Mutating a nanobody against a mycobacterial LGFP repeat protein

The target is an LGFP repeat-containing protein from an unclassified Mycobacterium, possibly just one domain of it: MSSSAAAAPSTSAESAAPSSTQIAGANGTEYTVEGPILAKYDSLSEKARADLGKPTGNEQKNPDGGVFQQFDGGVIVHKTESYVVWGKIRDKWNELGGSQGKLGYPTSDEVDTPDGGKKSTFEHGTITWKPGDEQATVVEQ

The starting nanobody, numbered sequentially like the target: QVQLVESGGGLVQAEGSLRLSCLVSGDGVSLFYVGWYRQAPGKQREFVARIFGGDDTKYADSVRGRFTISKDNSKKTLYLQMGSLQPEDTAVYYCRLVFRDDYWGQGTQVTVSS

Folding the sequences together gives this model.
Amino acid sequence: MSSSAAAAPSTSAESAAPSSTQIAGANGTEYTVEGPILAKYDSLSEKARADLGKPTGNEQKNPDGGVFQQFDGGVIVHKTESYVVWGKIRDKWNELGGSQGKLGYPTSDEVDTPDGGKKSTFEHGTITWKPGDEQATVVEQ
Amino acid sequence: QVQLVESGGGLVQAEGSLRLSCLVSGDGVSLFYVGWYRQAPGKQREFVARIFGGDDTKYADSVRGRFTISKDNSKKTLYLQMGSLQPEDTAVYYCRLVFRDDYWGQGTQVTVSS
Repeated sequence: MSSSAAAAPSTSAESAAPSSTQIAGANGTEYTVEGPILAKYDSLSEKARADLGKPTGNEQKNPDGGVFQQFDGGVIVHKTESYVVWGKIRDKWNELGGSQGKLGYPTSDEVDTPDGGKKSTFEHGTITWKPGDEQATVVEQ
Repeated sequence: QVQLVESGGGLVQAEGSLRLSCLVSGDGVSLFYVGWYRQAPGKQREFVARIFGGDDTKYADSVRGRFTISKDNSKKTLYLQMGSLQPEDTAVYYCRLVFRDDYWGQGTQVTVSS
């Protein structure tokens, strides 16, 4: 007799938000940006994302379970929280073995210093860079 | 105890090729950051190539296109394939591992004659 197709509520539109996306690097290669790193990437201001630039590789998993992904202008790192290490400071940190080197993981995002420079803080030290410096300066703790 | 032992050095004529190996022994390390450096007589040690993480490679400008760094995690071995060798590539080549601490090998001599 009567069969009624009840109007389906449109609340099913809340299916899982994407936690992964493809972003082309400067060379045209598509890289996956996902999980906490994508969340941090999306949280950046439009200017900060432009300064960070394009990914230069896929996410890498550290032996201790942390993750990181390199970009033109820096690196996004996550173990318990996500941080960005920028520019010359990122270059120096990478040279020291990144999170698995002597300084360990970043513990905050980069901050400005009064002399117009930049500073990032890590588990076992700091790295600073000032305008005009060719390389950043490491202080171990 | 972590130890790095290089091998594969020797005398080779210009335009020749060599493959260096670096065997990493010891517990508690991962080939996370591994690289090659070299030191010519009377000069400071200089960067040659490195792998960071899985496949993030970097080369010194003087060797790009001629040298290839690679690793085999199961064999705990780092490699440097050197092609189109020139006399200025003559040096002692050292492997490096960064995992918490810096570890260096004792070096292997590469001599390129013209």

All structures and binding effects described here are computed predictions, not measurements.

1. In the starting binder, F32 (CDR1) rests against target N62, P63, F68 and Q100, and F52 (CDR2) against F68, N94, G97 and G98. Binder R100 (CDR3) forms backbone hydrogen bonds with target Q100 and K102. What does F32N + F52Y + R100K do? Result: Predicted affinity falls sharply, and no reliable pose emerges. Making both phenylalanines more polar may weaken their packing, though the three mutations cannot be separated.

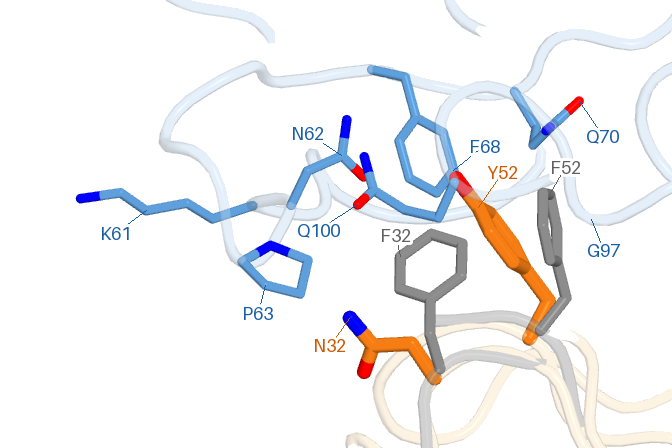
F52Y and F32N overlaid on the earlier pose near target P63, F68 and G97, with old side chains gray, new ones orange and target residues blue. The close-ups each come from a single predicted structure, whose polar contacts are dashed; only those that persist from model to model count as bonds in the text.

2. Binder S30 grazes target P63, Y33 lies against E95 and G97 and hydrogen-bonds to the E95 backbone, and V98 touches G97. How does S30A + Y33G + V98I fare? Result: Predicted affinity rises greatly, and this candidate becomes the running best. Binder A30 meets target P63 and Q100, I98 keeps G97, and G33 makes no steady contact. The pose shifts: binder F32 trades target N62 and P63 for N94 and G98, while F52 trades F68 for E95. Removing the tyrosine may make room for this rearrangement, although it is not tested alone.

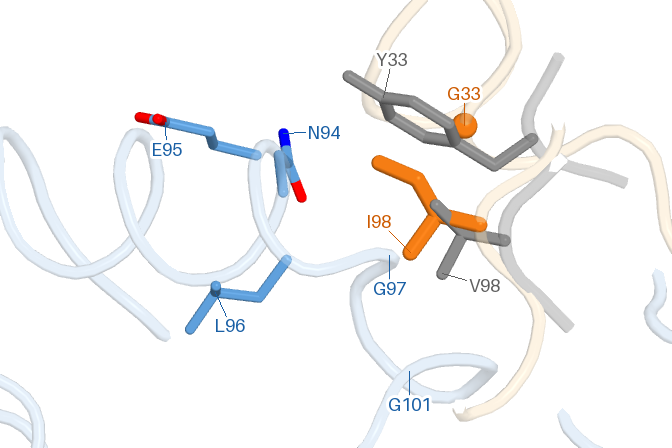
V98I and Y33G beside target E95, L96 and G97.

3. In the running best, binder G28 brushes target P63 and Q100, G54 brushes Q60 and F68, and D55 hydrogen-bonds to Q60. What follows from G28F + G54V + D55T? Result: A large fall in predicted affinity leaves the binding mode uncertain. Glycines allow tight turns, so replacing two may distort the loops, and threonine may not preserve the aspartate's bond.

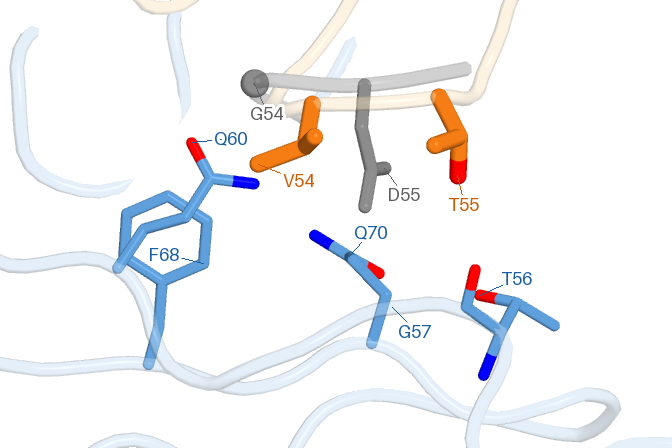
G54V and D55T overlaid on the earlier pose near target Q60, F68 and Q70.

4. Binder A30 sits against target P63 and Q100, G33 has no regular partner, and G54 lightly touches Q60 and F68. What happens with A30S + G33Y + G54D, which restores two starting residues? Result: Predicted affinity drops steeply, with no dependable pose. The returning tyrosine could obstruct the shifted arrangement, or aspartate could crowd the CDR2 turn.

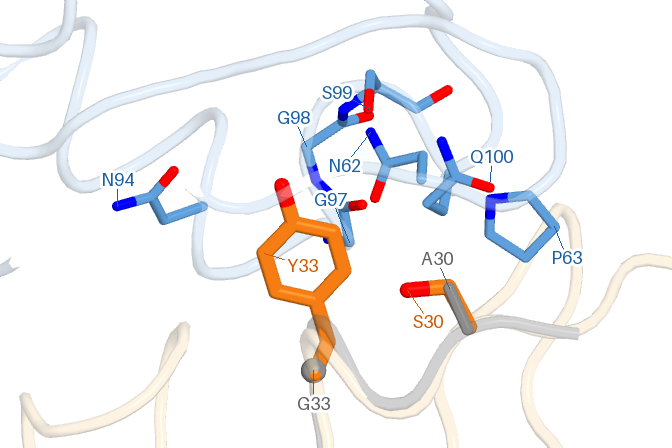
G33Y and A30S overlaid on the earlier pose near target P63, N94 and G97.

5. The backbone of binder G53 hydrogen-bonds to target Q70, F99 skims target Q100, and A30 contacts P63 and Q100. How does A30T + G53A + F99N compare? Result: The candidate falls far below the running best in predicted affinity and cannot be placed with confidence. Even a methyl group at binder position 53 might disturb the backbone's approach to Q70.

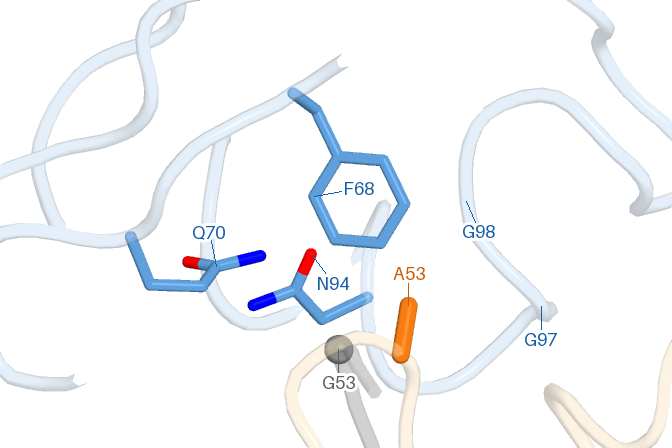
G53A near target F68, Q70 and N94.

6. Binder V29 and F99 only graze target P63 and Q100, respectively, while A30 leans on both. What is the effect of V29W + A30V + F99T? Result: Predicted affinity falls a long way, and the pose is unresolved. Added bulk at two neighboring CDR1 positions may be hard to fit beside the target's P63 loop.

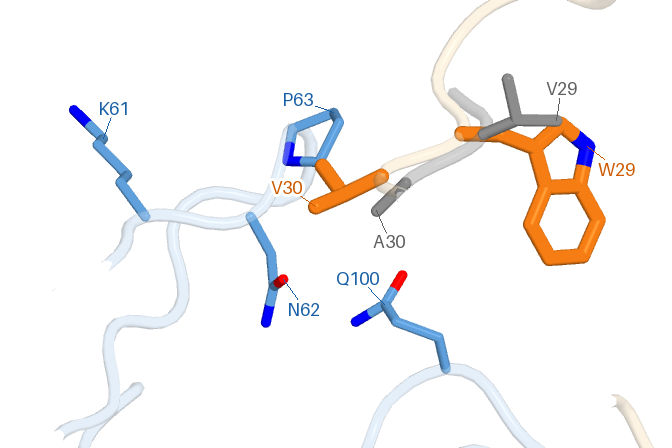
A30V and V29W overlaid on the earlier pose near target N62, P63 and Q100.

7. Binder F32 now contacts target F68, N94, G97, G98 and Q100, with D55 bonded to Q60 and I98 against G97. Where does F32Q + D55N + I98W lead? Result: No convincing complex forms, and predicted affinity falls heavily. Glutamine probably cannot replace a flat ring lying over the target's exposed glycine backbone, and tryptophan may be too large beside G97.

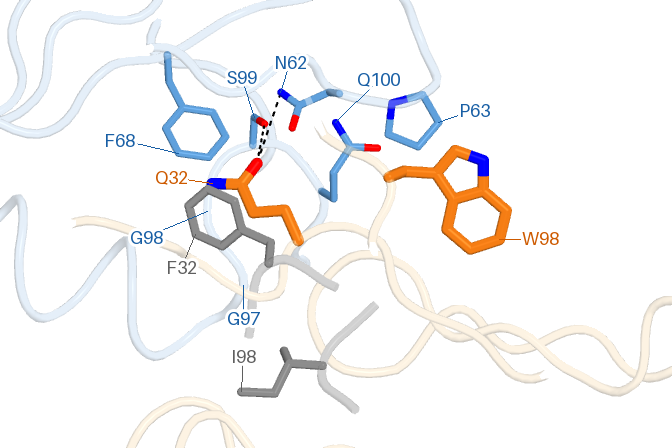
F32Q and I98W around target F68, G97 and G98.

8. Binder A30 touches target P63 and Q100, while G53 and R100 use their backbones to bond with Q70 and Q100, respectively. What comes of A30N + G53Q + R100Q? Result: Predicted affinity is much lower, without a trustworthy pose. Glutamine could in principle keep either backbone bond, but at binder position 53 it may lack the room.

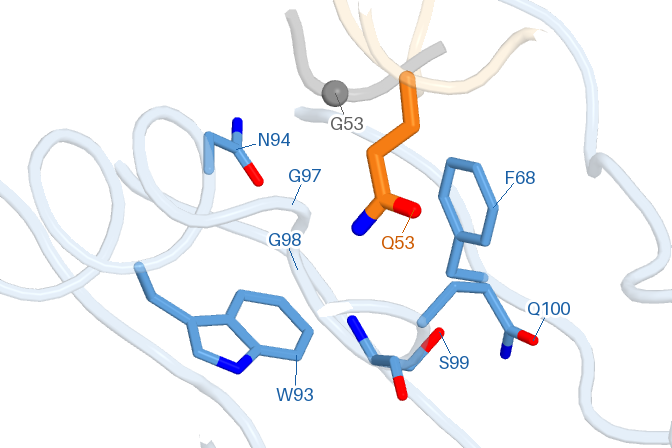
G53Q near target F68, N94 and G97.

9. Binder V29 has slight contact with target P63, as F99 does with target Q100, whose backbone pairs with binder R100. How does V29L + F99Q + R100E perform? Result: The fall in predicted affinity is large, and the docking is uncertain. Charge reversal at binder position 100 might alter CDR3, but the known contacts offer no clear explanation.

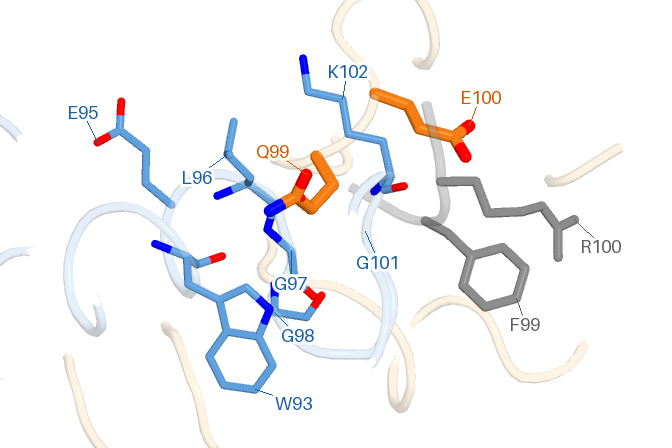
R100E and F99Q overlaid on the earlier pose near target L96, G101 and K102.

10. Binder A30 lies against target P63 and Q100, I98 against G97, and F99 just reaches target Q100. What does A30S + I98V + F99S bring? Result: Predicted affinity rises clearly, making this the running best. Binder S99 hydrogen-bonds to the backbone of target Q100, V98 meets L96, and S30 keeps P63. Binder F32 exchanges target Q100 for W93, and D55 settles against Q70. A small hydroxyl plausibly suits the exposed loop backbone better than a little-used ring, though the other two mutations may contribute.

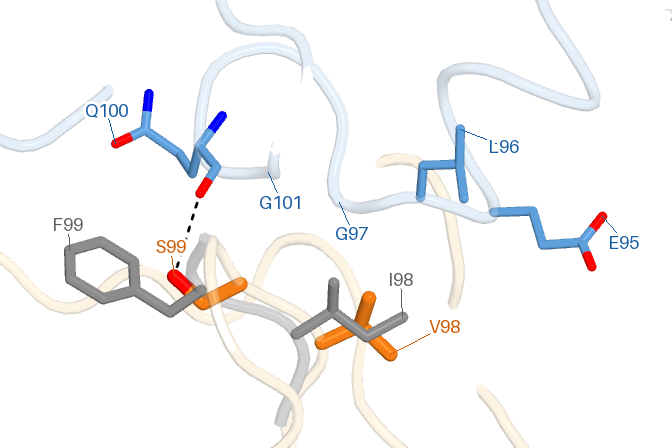
I98V and F99S beside target L96, G97 and Q100.

11. In this running best, binder G28 grazes target P63, F32 contacts F68, W93, N94, G97 and G98, and the G54 backbone bonds to Q60. What happens with G28M + F32Y + G54L? Result: Predicted affinity falls markedly, and no pose is credible. The enclosed ring may have no space for a hydroxyl, or the loops may depend on their glycines.

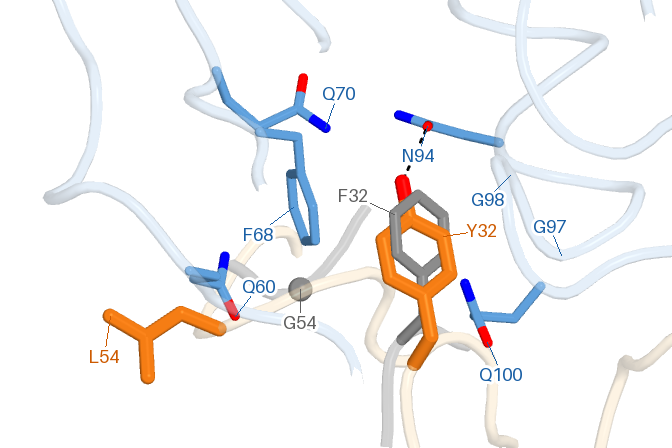
F32Y and G54L near target Q60, F68 and N94.

12. Binder S30 touches target P63, S99 bonds to the backbone of target Q100, and R100 bonds to the backbones of Q100 and G101. How does S30T + S99K + R100A fare? Result: With no secure pose, predicted affinity drops far. Lysine is unlikely to reproduce serine's short-reach bond, and removing the arginine side chain may also matter.

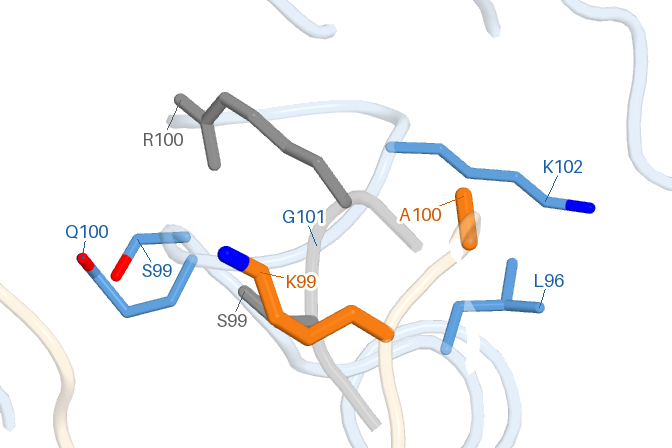
R100A and S99K overlaid on the earlier pose near target Q100, G101 and K102.

13. Binder G53 bonds through its backbone to target Q70, D55 rests on that same glutamine, and V98 contacts L96. What follows from G53L + D55H + V98I? Result: Predicted affinity falls steeply, leaving the placement in doubt. Isoleucine at binder position 98 is tolerated in candidate 2, so crowding around target Q70 is the likelier cause.

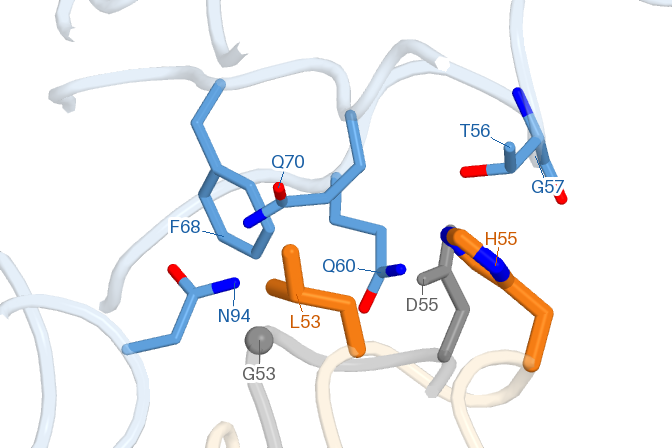
G53L and D55H overlaid on the earlier pose near target Q60, F68 and Q70.

14. Binder S30 meets target P63, D55 meets Q70, and S99 bonds to the backbone of target Q100. What is the effect of S30A + D55W + S99D? Result: A sharp fall in predicted affinity comes with an undetermined pose. Alanine is tolerated earlier, so suspicion rests on the bulky tryptophan and on aspartate, which cannot normally donate a hydrogen bond as serine can.

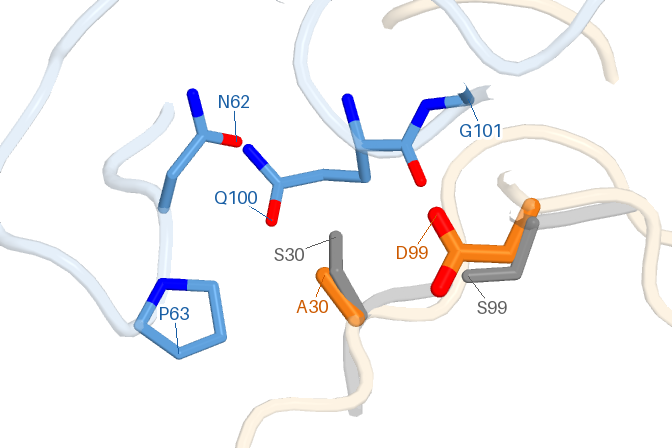
S99D and S30A overlaid on the earlier pose near target P63, Q100 and G101.

15. Binder F32 sits among target F68, W93, N94, G97 and G98, G54 bonds to Q60, and R100 to Q100 and G101. How does F32M + G54K + R100K compare? Result: Predicted affinity falls well short of the running best, with no firm binding mode. Methionine is nonpolar but lacks a flat face, and lysine may strain the CDR2 turn.

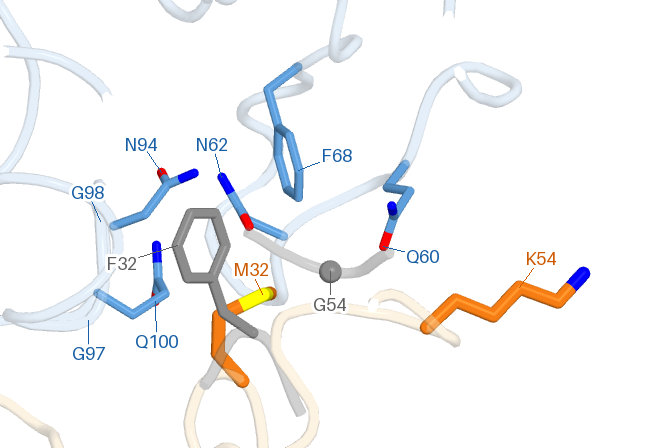
F32M and G54K near target Q60, F68 and G97.

16. Binder G28 and V29 both skim target P63, and the G53 backbone bonds to Q70. What does G28A + V29H + G53V do? Result: Predicted affinity drops greatly, and the complex is poorly defined. Every replacement of binder G53 accompanies such a fall, which suggests a need for glycine, although none is tested alone.

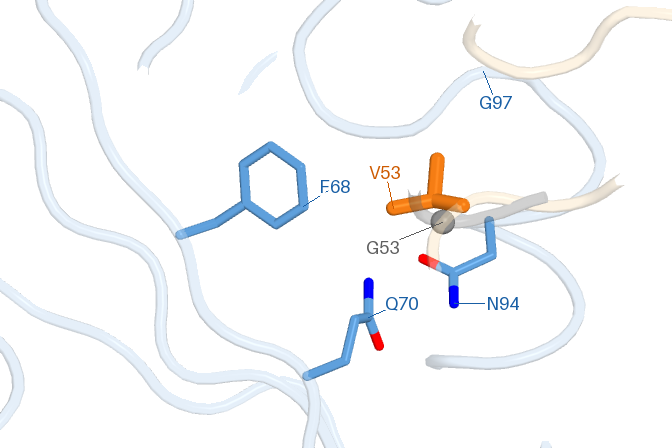
G53V near target F68, Q70 and N94.

17. Binder S30 contacts target P63, D55 contacts Q70, and S99 bonds to the backbone of target Q100. Where does S30I + D55F + S99I lead? Result: Predicted affinity falls sharply and the pose shifts. Binder I30 contacts target N62, P63, F68 and Q100, F55 reaches A26, N27, Y31 and T56, and I99 only grazes Q100, G101 and K102. Binder G54 and K71 gain bonds to target T56 and Q60, respectively, but the G53 bond to Q70, the G54 bond to Q60 and the F32 contact with W93 disappear. The new nonpolar contacts apparently do not repay these losses and that of the serine bond.

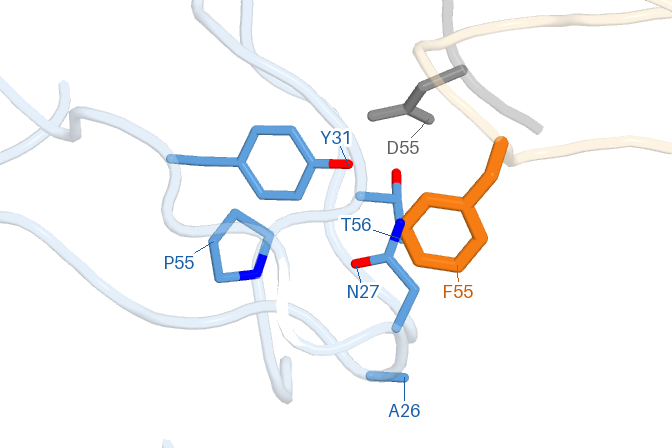
D55F, with the old binder overlaid on the new pose, near target A26, N27, Y31 and T56.

The best design overall is candidate 10, with a confidently modelled interface and far higher predicted affinity than the start, from which it differs only by Y33G + F99S: QVQLVESGGGLVQAEGSLRLSCLVSGDGVSLFGVGWYRQAPGKQREFVARIFGGDDTKYADSVRGRFTISKDNSKKTLYLQMGSLQPEDTAVYYCRLVSRDDYWGQGTQVTVSS

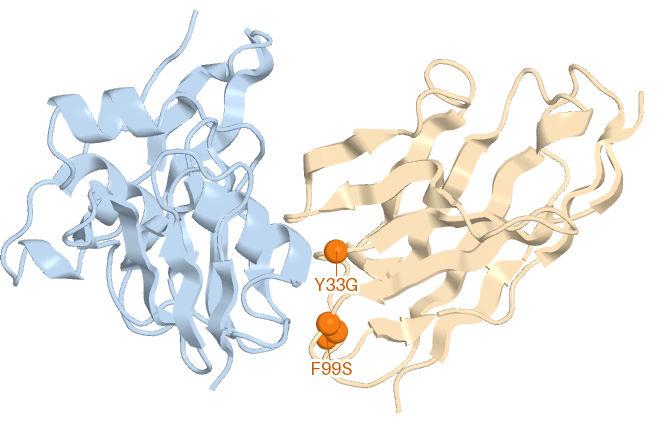
The whole final complex, with the target pale blue, the binder pale orange and the side chains that differ from the start as orange spheres.

For this target, the predictions favor a binder that pairs aromatic packing with close backbone contact. Binder F32 lies against target F68, the helix end at W93 and N94, and the G97 and G98 loop, while F52 covers N94 and E95. In CDR2, binder G53 and G54 present their backbones to target Q70 and Q60, with D55 beside Q70. In CDR3, a modest nonpolar residue at 98 meets target L96, serine at 99 bonds to the backbone of target Q100, and R100 bonds to the backbones of Q100 and G101. Small residues are favored in CDR1: serine or alanine at 30, next to target P63, and glycine at 33.

The predictions disfavor replacing binder F32, giving side chains to 53 or 54, and adding bulk at 28 to 30 or 55. Because every candidate carries several mutations, these preferences are inferred from combinations.